The target is a protein with a carboxymuconolactone decarboxylase-like domain. Its binding site spans several helices, a loop near the N-terminus and a long stretch near the C-terminus.

Target sequence: MTTPEYELLNQQAHTPRIHAANLPIVREDSAPPEVAPLYARFRSHFNRPTVPGILQCFATHPPLLEHMMGLAEAMLFSDGALGRQQKELIATFISSINECAYCADSHGFFLRTHGASDELLRAALTCDHQSSSLSPRQQALLTFAKKVNDNSAALVPTDIEDLRGQCYSDLQIAEVIHLTALFATFNRVVNAFGLSSQDLLLPKSPEEA

The starting design was a helical minibinder of 77 residues: SAEAVAAAEEVLKEIDDPDLVAIFRRRIRMAGKYTPIERLAARTNHRLEYRQYRRRHGLDGDKALGKRKEEILDRAL

A model of the two together, with the target as the first chain:
């Protein structure tokens, strides 16, 4: 699937290089033979002209890249027990808590394109899981995800019962746990490499207007 | 405001580090055209990335740019 915002970024008169301030990524234009086919598969499968910077972080270890691509497809880019908007809400919120500008921007963009209001997006970006703009069900979801992210060792059965009380199934609760850990993994990797935000939530440059 | 953006563009010309310019450039050029949610996103991303830049360069609480330049750039965001 083509992502219009990536196309807008690629339409600039000069396209800025993906910036990784701490550790070099495996760039598309210099991908070694064990990486280039994986990048080609990503572009073809998702119908995208470029490979996202986070995948270029994983590509230092090609088997890791391949399995992380598969994991993201299985858990993030398909419906599961949670709907896609719920998954992106968790991702945006957790990424904002973990101060990952790249991830909060990317997932915030997907959250908006999957129907979130400006108020919902604002709550996620400002780490405000108690916002009056959130339903009680959404508040409980994000409260639980935050505890999984921040202090998983302190989780107790009443944390689970609070979600059950909001009509989440055990399968959905397990999915929140897995997704939160996965997003935290991405947040840590991106931050460690020093990957800059793509600014997907912002309007296109004046050249593209 | 257009005045704030123009002042910020002049400050960016004085900055030699292209990585530092890149942190500010895109967000400032469009700042006068942002909706409220876009402005929140721009300021959030900027705050995080500029803080990380200062940490990498040992400039926490100090002078990546100096107070005057930082105030001019911040007003444009």
């Amino acid at each position: 699937m083509t992502t219009p915002e990536y196309e807008l970024l690629n339409q600039q008169a000069h396209t800025p290089r993906i910036h990784a301030a701490n550790l070099p990524i495996v760039r598309e234009d210099s991908a070694p033979p064990e990486v280039a086919p994986l990048y080609a598969r990503f572009r073809s499968h998702f119908n995208r002209p470029t490979v996202p910077g986070i995948l270029q972080c994983f590509a230092t270890h090609p088997p890791l890249l391949e399995h992380m691509m598969g994991l993201a497809e299985a858990m993030l880019f398909s419906d599961g027990a949670l709907g896609r908007q719920q998954k992106e809400l968790i991702a945006t919120f957790i990424s904002s808590i973990n101060e990952c500008a790249y991830c909060a921007d990317s997932h915030g963009f997907f959250l908006r394109t999957h129907g979130a209001s400006d108020e919902l997006l604002r709550a996620a970006l400002t780490c405000d899981h108690q916002s009056s703009s959130l339903s009680p069900r959404q508040q409980a979801l994000l409260t639980f995800a935050k505890k999984v992210n921040d202090n998983s060792a302190a989780l107790v059965p009443t944390d689970i019962e609070d979600l059950r009380g909001q009509c989440y199934s055990d399968l959905q609760i397990a999915e929140v746990i897995h997704l939160t850990a996965l997003f935290a993994t991405f947040n840590r990797v991106v931050n460690a490499f020093g990957l800059s935000s793509q600014d997907l939530l912002l309007p296109k440059s004046p050249e593209e207007a | 405001s257009a005045e704030a953006v123009a002042a910020a563009e002049e400050v960016l010309k004085e900055i030699d580090d292209p990585d530092l310019v890149a942190i500010f450039r895109r967000r400032i050029r469009m700042a006068g055209k942002y909706t409220p949610i876009e402005r929140l996103a721009a300021r959030t991303n900027h705050r995080l990335e500029y803080r990380q830049y200062r940490r990498r360069h040992g400039l926490d609480g100090d002078k990546a740019l100096g107070k005057r330049k930082e105030e001019i750039l911040d007003r444009a965001l």

Every structure and every effect on binding described here was predicted by a model, not measured. Each variant was made from the best binder so far, called the working design, and compared with it. Edits always refer to the binder.

The first variant combined Y34R, I37R, L40F and A41V. On the target, Tyr34 of the binder had rested against Leu202 and Pro203, Ile37 against Asp118, Leu121 and Arg122, Leu40 against Arg122 and Thr126, and Ala41 against Leu201. This binder was predicted to hold the target far more loosely. The model could not place it reliably. Two new charges on a largely nonpolar face may have hurt, though no edit could be singled out.

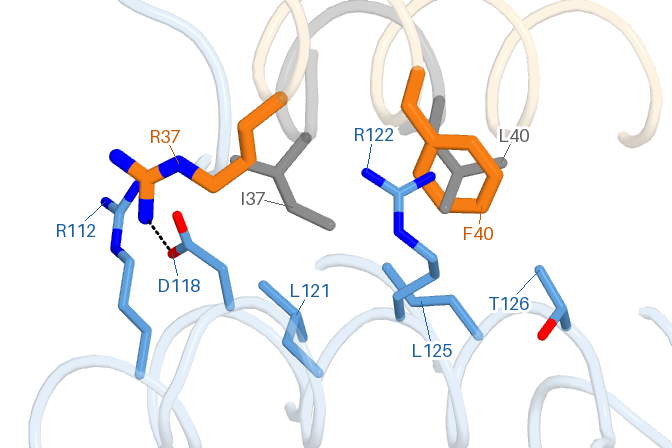
I37R and L40F, with old side chains in gray, new ones in orange and target residues, including Asp118, Arg122 and Thr126, in blue. The close-ups each come from a single predicted structure, whose polar contacts are dashed; the text counts only contacts that most of the models share.

I37M changed only the isoleucine lying against target Asp118, Leu121 and Arg122. Predicted binding deteriorated sharply. Methionine reached the same residues, so the contacts did not explain the loss. Perhaps the compact, branched shape of isoleucine mattered.

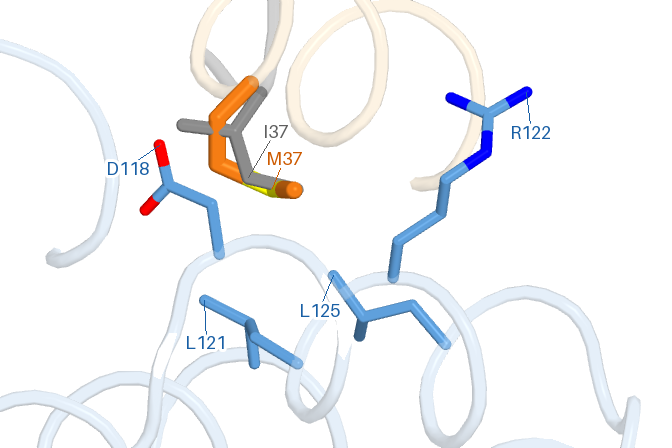
I37M beside target Asp118, Leu121, Arg122 and Leu125.

Next came R27N, I37V, R51V and R56E. Binder Arg27 and Arg51 had formed salt bridges with target Asp199 and Glu99, while Ile37 sat by target Leu121 and Arg56 touched target Ala21. With these edits, binding would probably be badly compromised. No dependable bound structure emerged, and removing both salt bridges was one plausible cause.

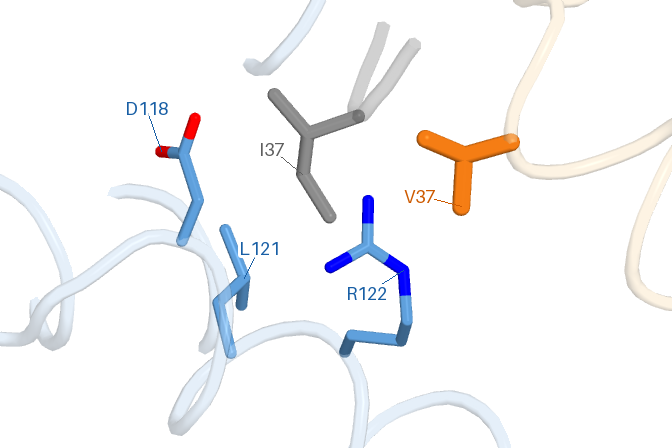
I37V laid onto the working design's pose, near target Asp118, Leu121 and Arg122.

E49N replaced a glutamate that touched target Ser196 and hydrogen-bonded to the backbone of target Ser197. The edit was computed to be strongly detrimental, and it left the binder's placement uncertain. Asparagine is shorter and uncharged, so it may have been unable to keep that backbone bond.

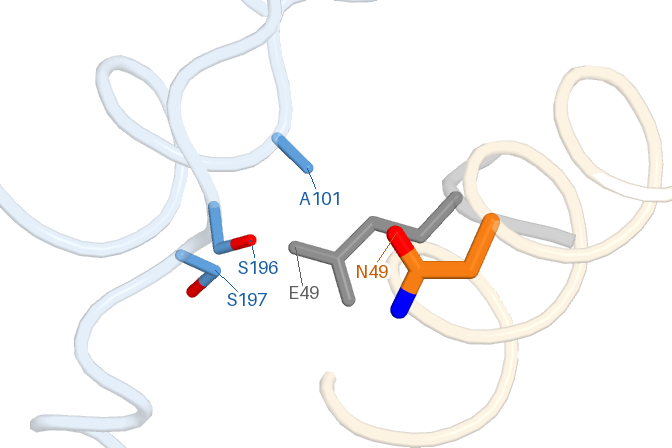
E49N with target Ala101, Ser196 and Ser197.

Another variant carried D19A, A42E, L48K and R51L. Binder Asp19 had touched target His19, Ala42 target Leu202, and Leu48 target Glu99 and Ala101, while Arg51 paired with that same glutamate. Its predicted affinity came out far behind, with no trustworthy pose. Adding charges at nonpolar contacts and deleting a salt bridge could each have contributed.

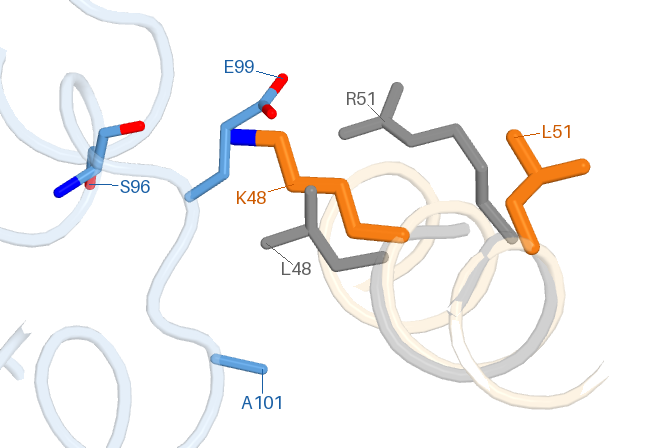
L48K and R51L laid onto the working design's pose, by target Ser96, Glu99 and Ala101.

I37N put a small polar group where isoleucine had met target Asp118, Leu121 and Arg122. The variant was modelled as binding more loosely. Asn37 hydrogen-bonded to target Asp118 but gave up the other packing, while binder Arg26 gained a contact with target His14 and binder Gln52 a hydrogen bond to target Asn191. These additions may explain why the loss was milder than with methionine.

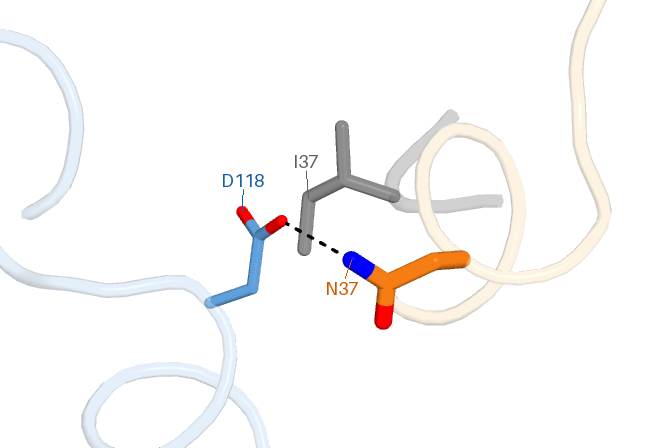
I37N next to target Asp118, with the old binder laid onto the new pose.

R26F, R27M, R51Y and Q52Y were tried together. Binder Arg27 and Arg51 had paired with target Asp199 and Glu99, whereas Arg26 only grazed target Pro16, Gln198 and Asp199, and Gln52 only grazed target Glu99 and Asn191. Modelled binding deteriorated greatly, and no clear docking was found. Neutral, bulky side chains were probably poor substitutes for arginines facing acids.

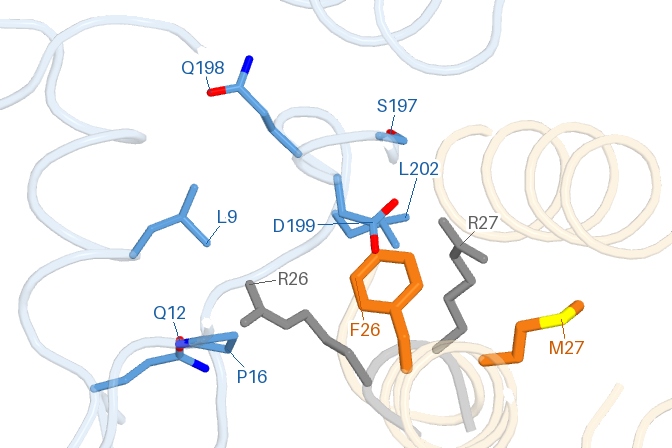
R26F and R27M laid onto the working design's pose, near target Pro16, Gln198, Asp199 and Leu202.

The next set was E38Y, L40T, A42F and R51H. In that order, the original residues had met the target at Pro203, at Arg122 and Thr126, at Leu202 and at Glu99. Binding was expected to be severely compromised. Without a reliable pose, crowding by phenylalanine in an alanine's space was only one possible explanation.

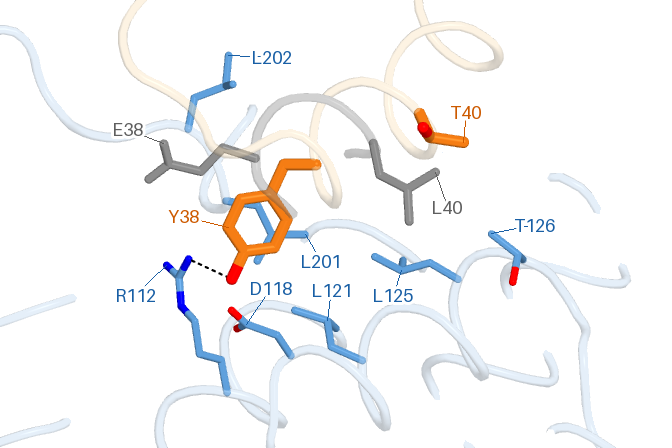
E38Y and L40T among target Leu121, Leu125, Thr126, Leu201 and Leu202.

A42V, N45T, E49L and Q52V all lay on the binder's third helix. There, Ala42 had touched target Leu202, Asn45 had hydrogen-bonded to target Ser197 and Asp199, Glu49 had held the Ser197 backbone, and Gln52 had brushed target Glu99 and Asn191. The combination was predicted to be highly detrimental, and its binding mode was unresolved. Losing Glu49 might have been enough, given the E49N result.

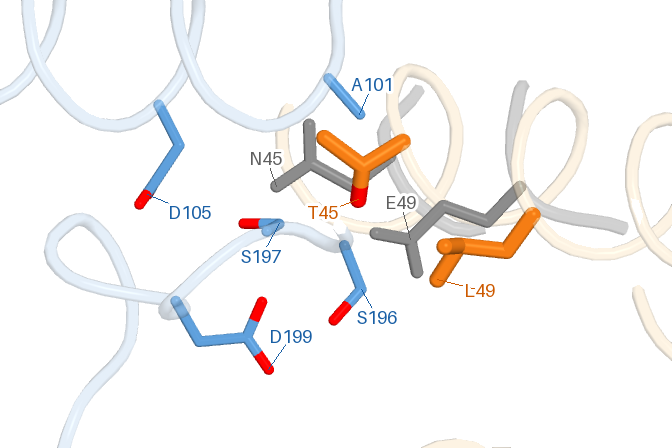
E49L and N45T with target Ala101, Ser196, Ser197 and Asp199.

R26N, R27Y, I37W and L48K spanned two helices. Binder Arg26 had skimmed target Asp199 and Arg27 had paired with it, while Ile37 lay by target Leu121 and Leu48 by target Glu99 and Ala101. Computed affinity fell far behind that of the working design. There was no credible complex to inspect, though replacing Ile37 alone had already been costly twice.

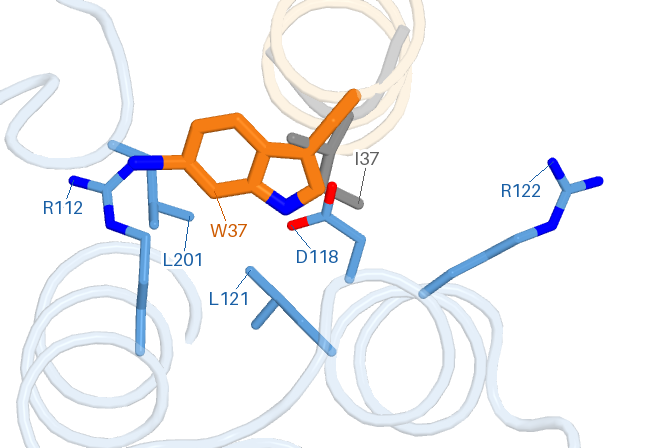
I37W near target Asp118, Leu121, Arg122 and Leu201.

I37L, E38N, R51E and R56M altered the residues facing target Leu121, Pro203, Glu99 and Ala21, respectively. The predicted grip on the target was much looser, and the model settled on no convincing arrangement. Repulsion between the new Glu51 and target Glu99 was a reasonable suspect, but it was not tested alone.

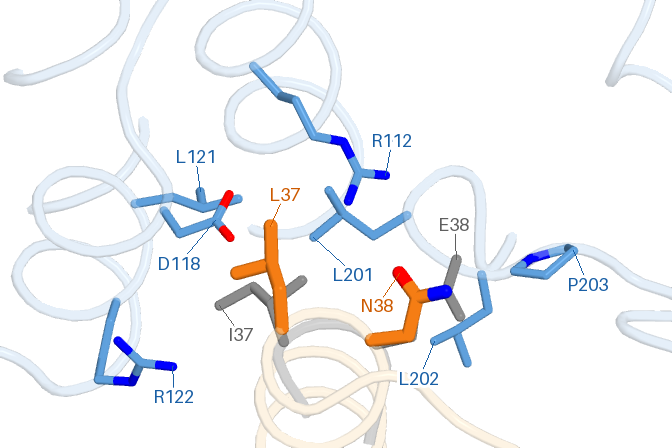
I37L and E38N beside target Asp118, Leu121, Arg122, Leu202 and Pro203.

L48M exchanged the leucine resting on target Glu99 and Ala101. Predicted binding improved, and this became the working design. Met48 kept both contacts and also reached target Ser96, suggesting that a longer nonpolar side chain covered the patch better. Binder Asn45 traded its hydrogen bond to target Asp199 for one to the backbone of target Ala101, and binder Gln52 gained one to the backbone of target Glu99.

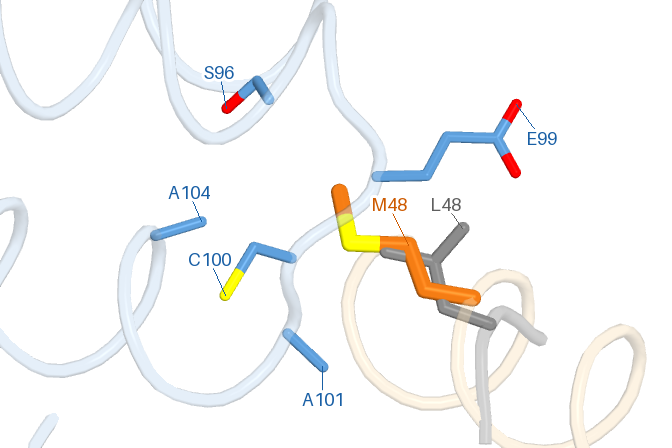
L48M against target Ser96, Glu99, Cys100 and Ala101.

I23K changed a residue on the second helix that had no lasting contact with the target. Binding was expected to improve, so the edit was carried forward. Lys23 hydrogen-bonded to the backbone of target Ser197, probably because lysine offered both reach and a donor group that isoleucine lacked. Binder Asp19 and Arg27 gained packing against target His19 and Leu202, although binder Asn45 let go of target Ala101.

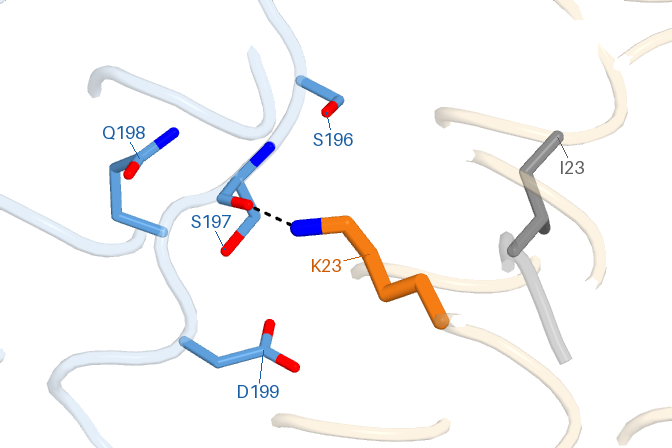
I23K alongside target Ser196, Ser197, Gln198 and Asp199.

D19E lengthened an aspartate that touched and hydrogen-bonded to target His19. For predicted binding it was neutral, and it was not adopted. Glu19 still leaned on the histidine but lacked the hydrogen bond, which suggested that this bond added little.

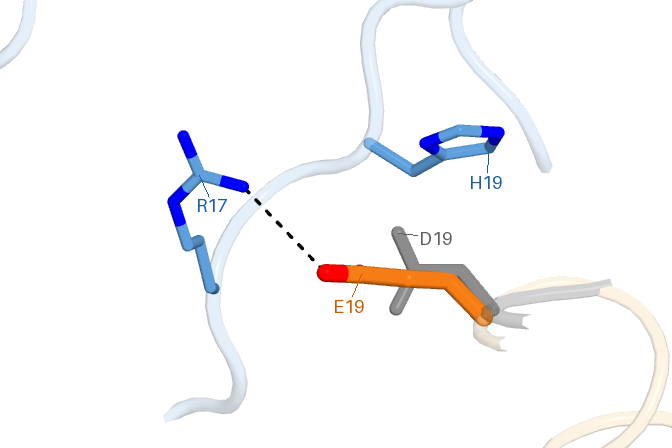
D19E with target Arg17 and His19.

D19E was then combined with N45S, M48F and A64K. Binder Asp19 had bonded to target His19 and Asn45 to target Ser197. Met48 had covered target Ser96, Glu99 and Ala101, while Ala64, on the binder's fourth helix, had no regular partner. The variant's predicted affinity came out ahead, and all four edits entered the working design.

Phe48 covered the same patch as methionine, Glu19 formed a salt bridge with target Arg17, Ser45 made only glancing contact and Lys64 made no steady contact. Binder Lys23 and Leu40 also gained packing against target Ser196 and Leu125. The broad aromatic ring or the new salt bridge may have helped, but the gain belonged to the group.

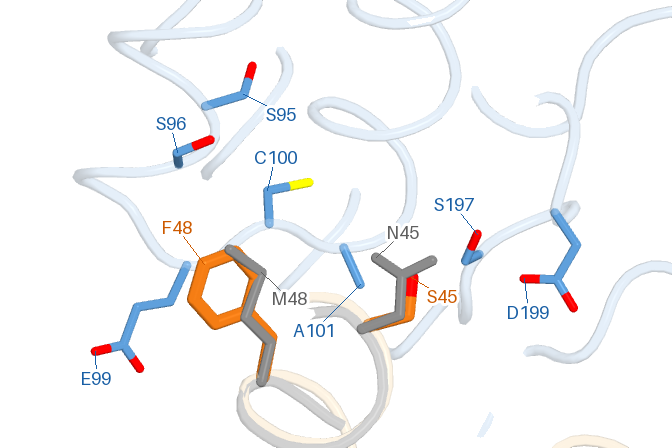
M48F and N45S near target Ser96, Glu99, Ala101, Ser197 and Asp199.

M30H replaced a methionine lying against target Ser205. The variant was predicted to bind about as well as the working design and was set aside. His30 kept the contact, so this spot seemed to tolerate a more polar side chain, even though binder Arg56 lost touch with target Asn22.

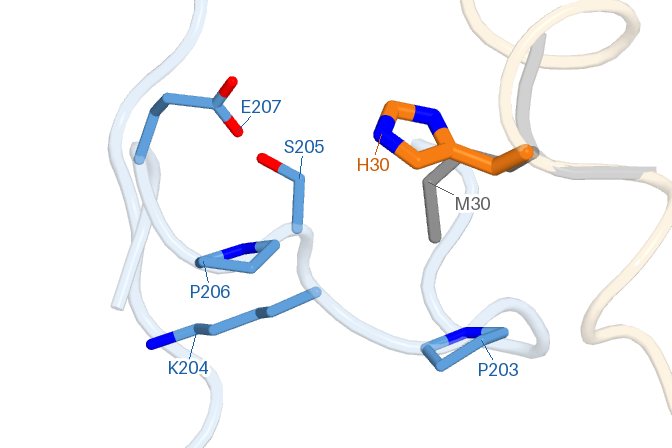
M30H beside the target stretch from Pro203 to Glu207.

Y34I edited a loop tyrosine that rested on target Leu202 and Pro203. Modelled binding persisted essentially unchanged, and tyrosine stayed. Ile34 touched only Pro203, but binder Met30 shifted from target Ser205 onto Leu202 and Pro203, perhaps making up for the missing ring.

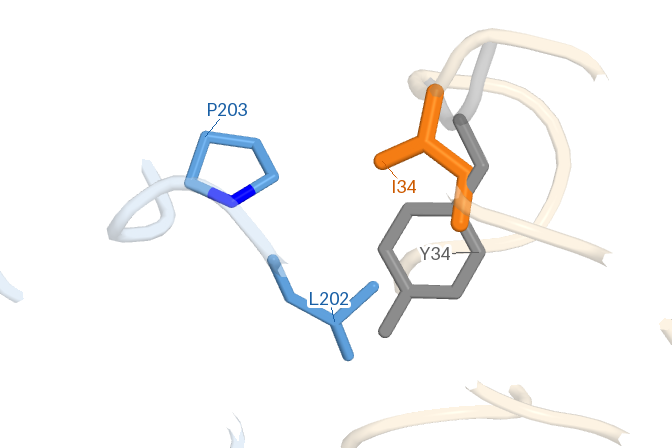
Y34I with target Leu202 and Pro203.

K67E reversed a charge on the fourth helix, at a position with no consistent target contact. Binding would probably be untouched, and the edit was not kept. Glu67 found no partner either, which likely explained the lack of effect.

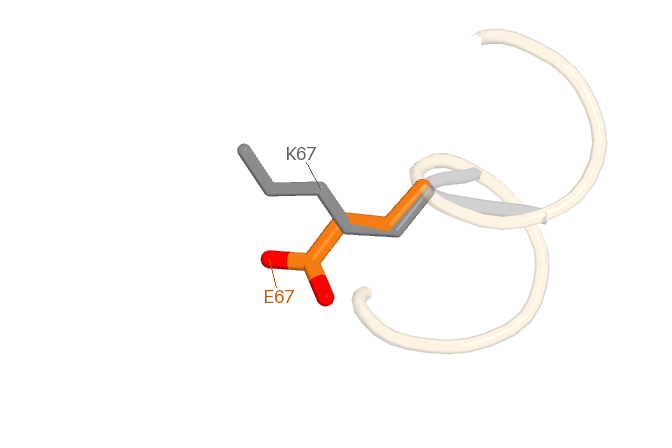
K67E, with no target residue close enough to be drawn.

The best design overall thus carried D19E, I23K, N45S, L48F (by way of methionine) and A64K. It was predicted to bind far better than the starting design, with a confidently modelled interface.

Final sequence: SAEAVAAAEEVLKEIDDPELVAKFRRRIRMAGKYTPIERLAARTSHRFEYRQYRRRHGLDGDKKLGKRKEEILDRAL

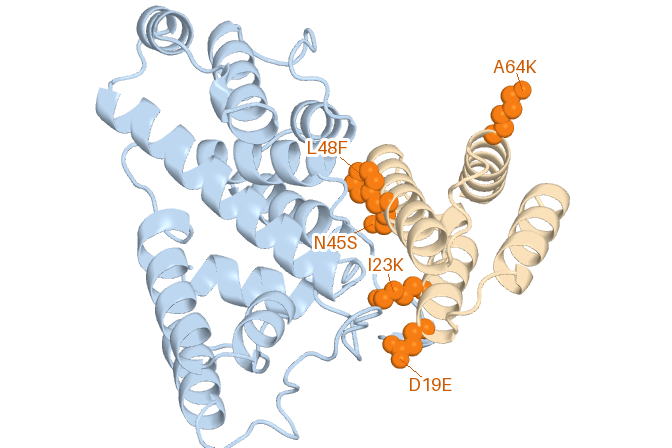
The whole final complex, with the target in pale blue, the binder in pale orange and side chains that differ from the start as orange spheres.

For this target, the predictions favored a large nonpolar side chain at binder position 48, over target Ser96, Glu99 and Ala101. Methionine helped alone, and phenylalanine was part of a further gain. They also favored long polar side chains, Lys23 and Glu49, that could hydrogen-bond to the backbone of target Ser197. Isoleucine was the best residue tried at position 37, against target Asp118, Leu121 and Arg122. Beside it, binder Leu40 covered target Leu125 and Thr126, and the small Ala41 and Ala42 met target Leu201 and Leu202.

Complementary charges surrounded these contacts in the best model. Binder Arg26 and Arg27 paired with target Asp199, Arg51 and Arg55 with target Glu99, and Glu19 with target Arg17. Binder positions 19, 30, 34 and 67 each tolerated a substitution. The predictions argued most directly against replacing Ile37 or shortening Glu49 to asparagine. Less directly, since those edits came in groups, they argued against removing the arginines that faced the target's acids or putting charges on the nonpolar contacts.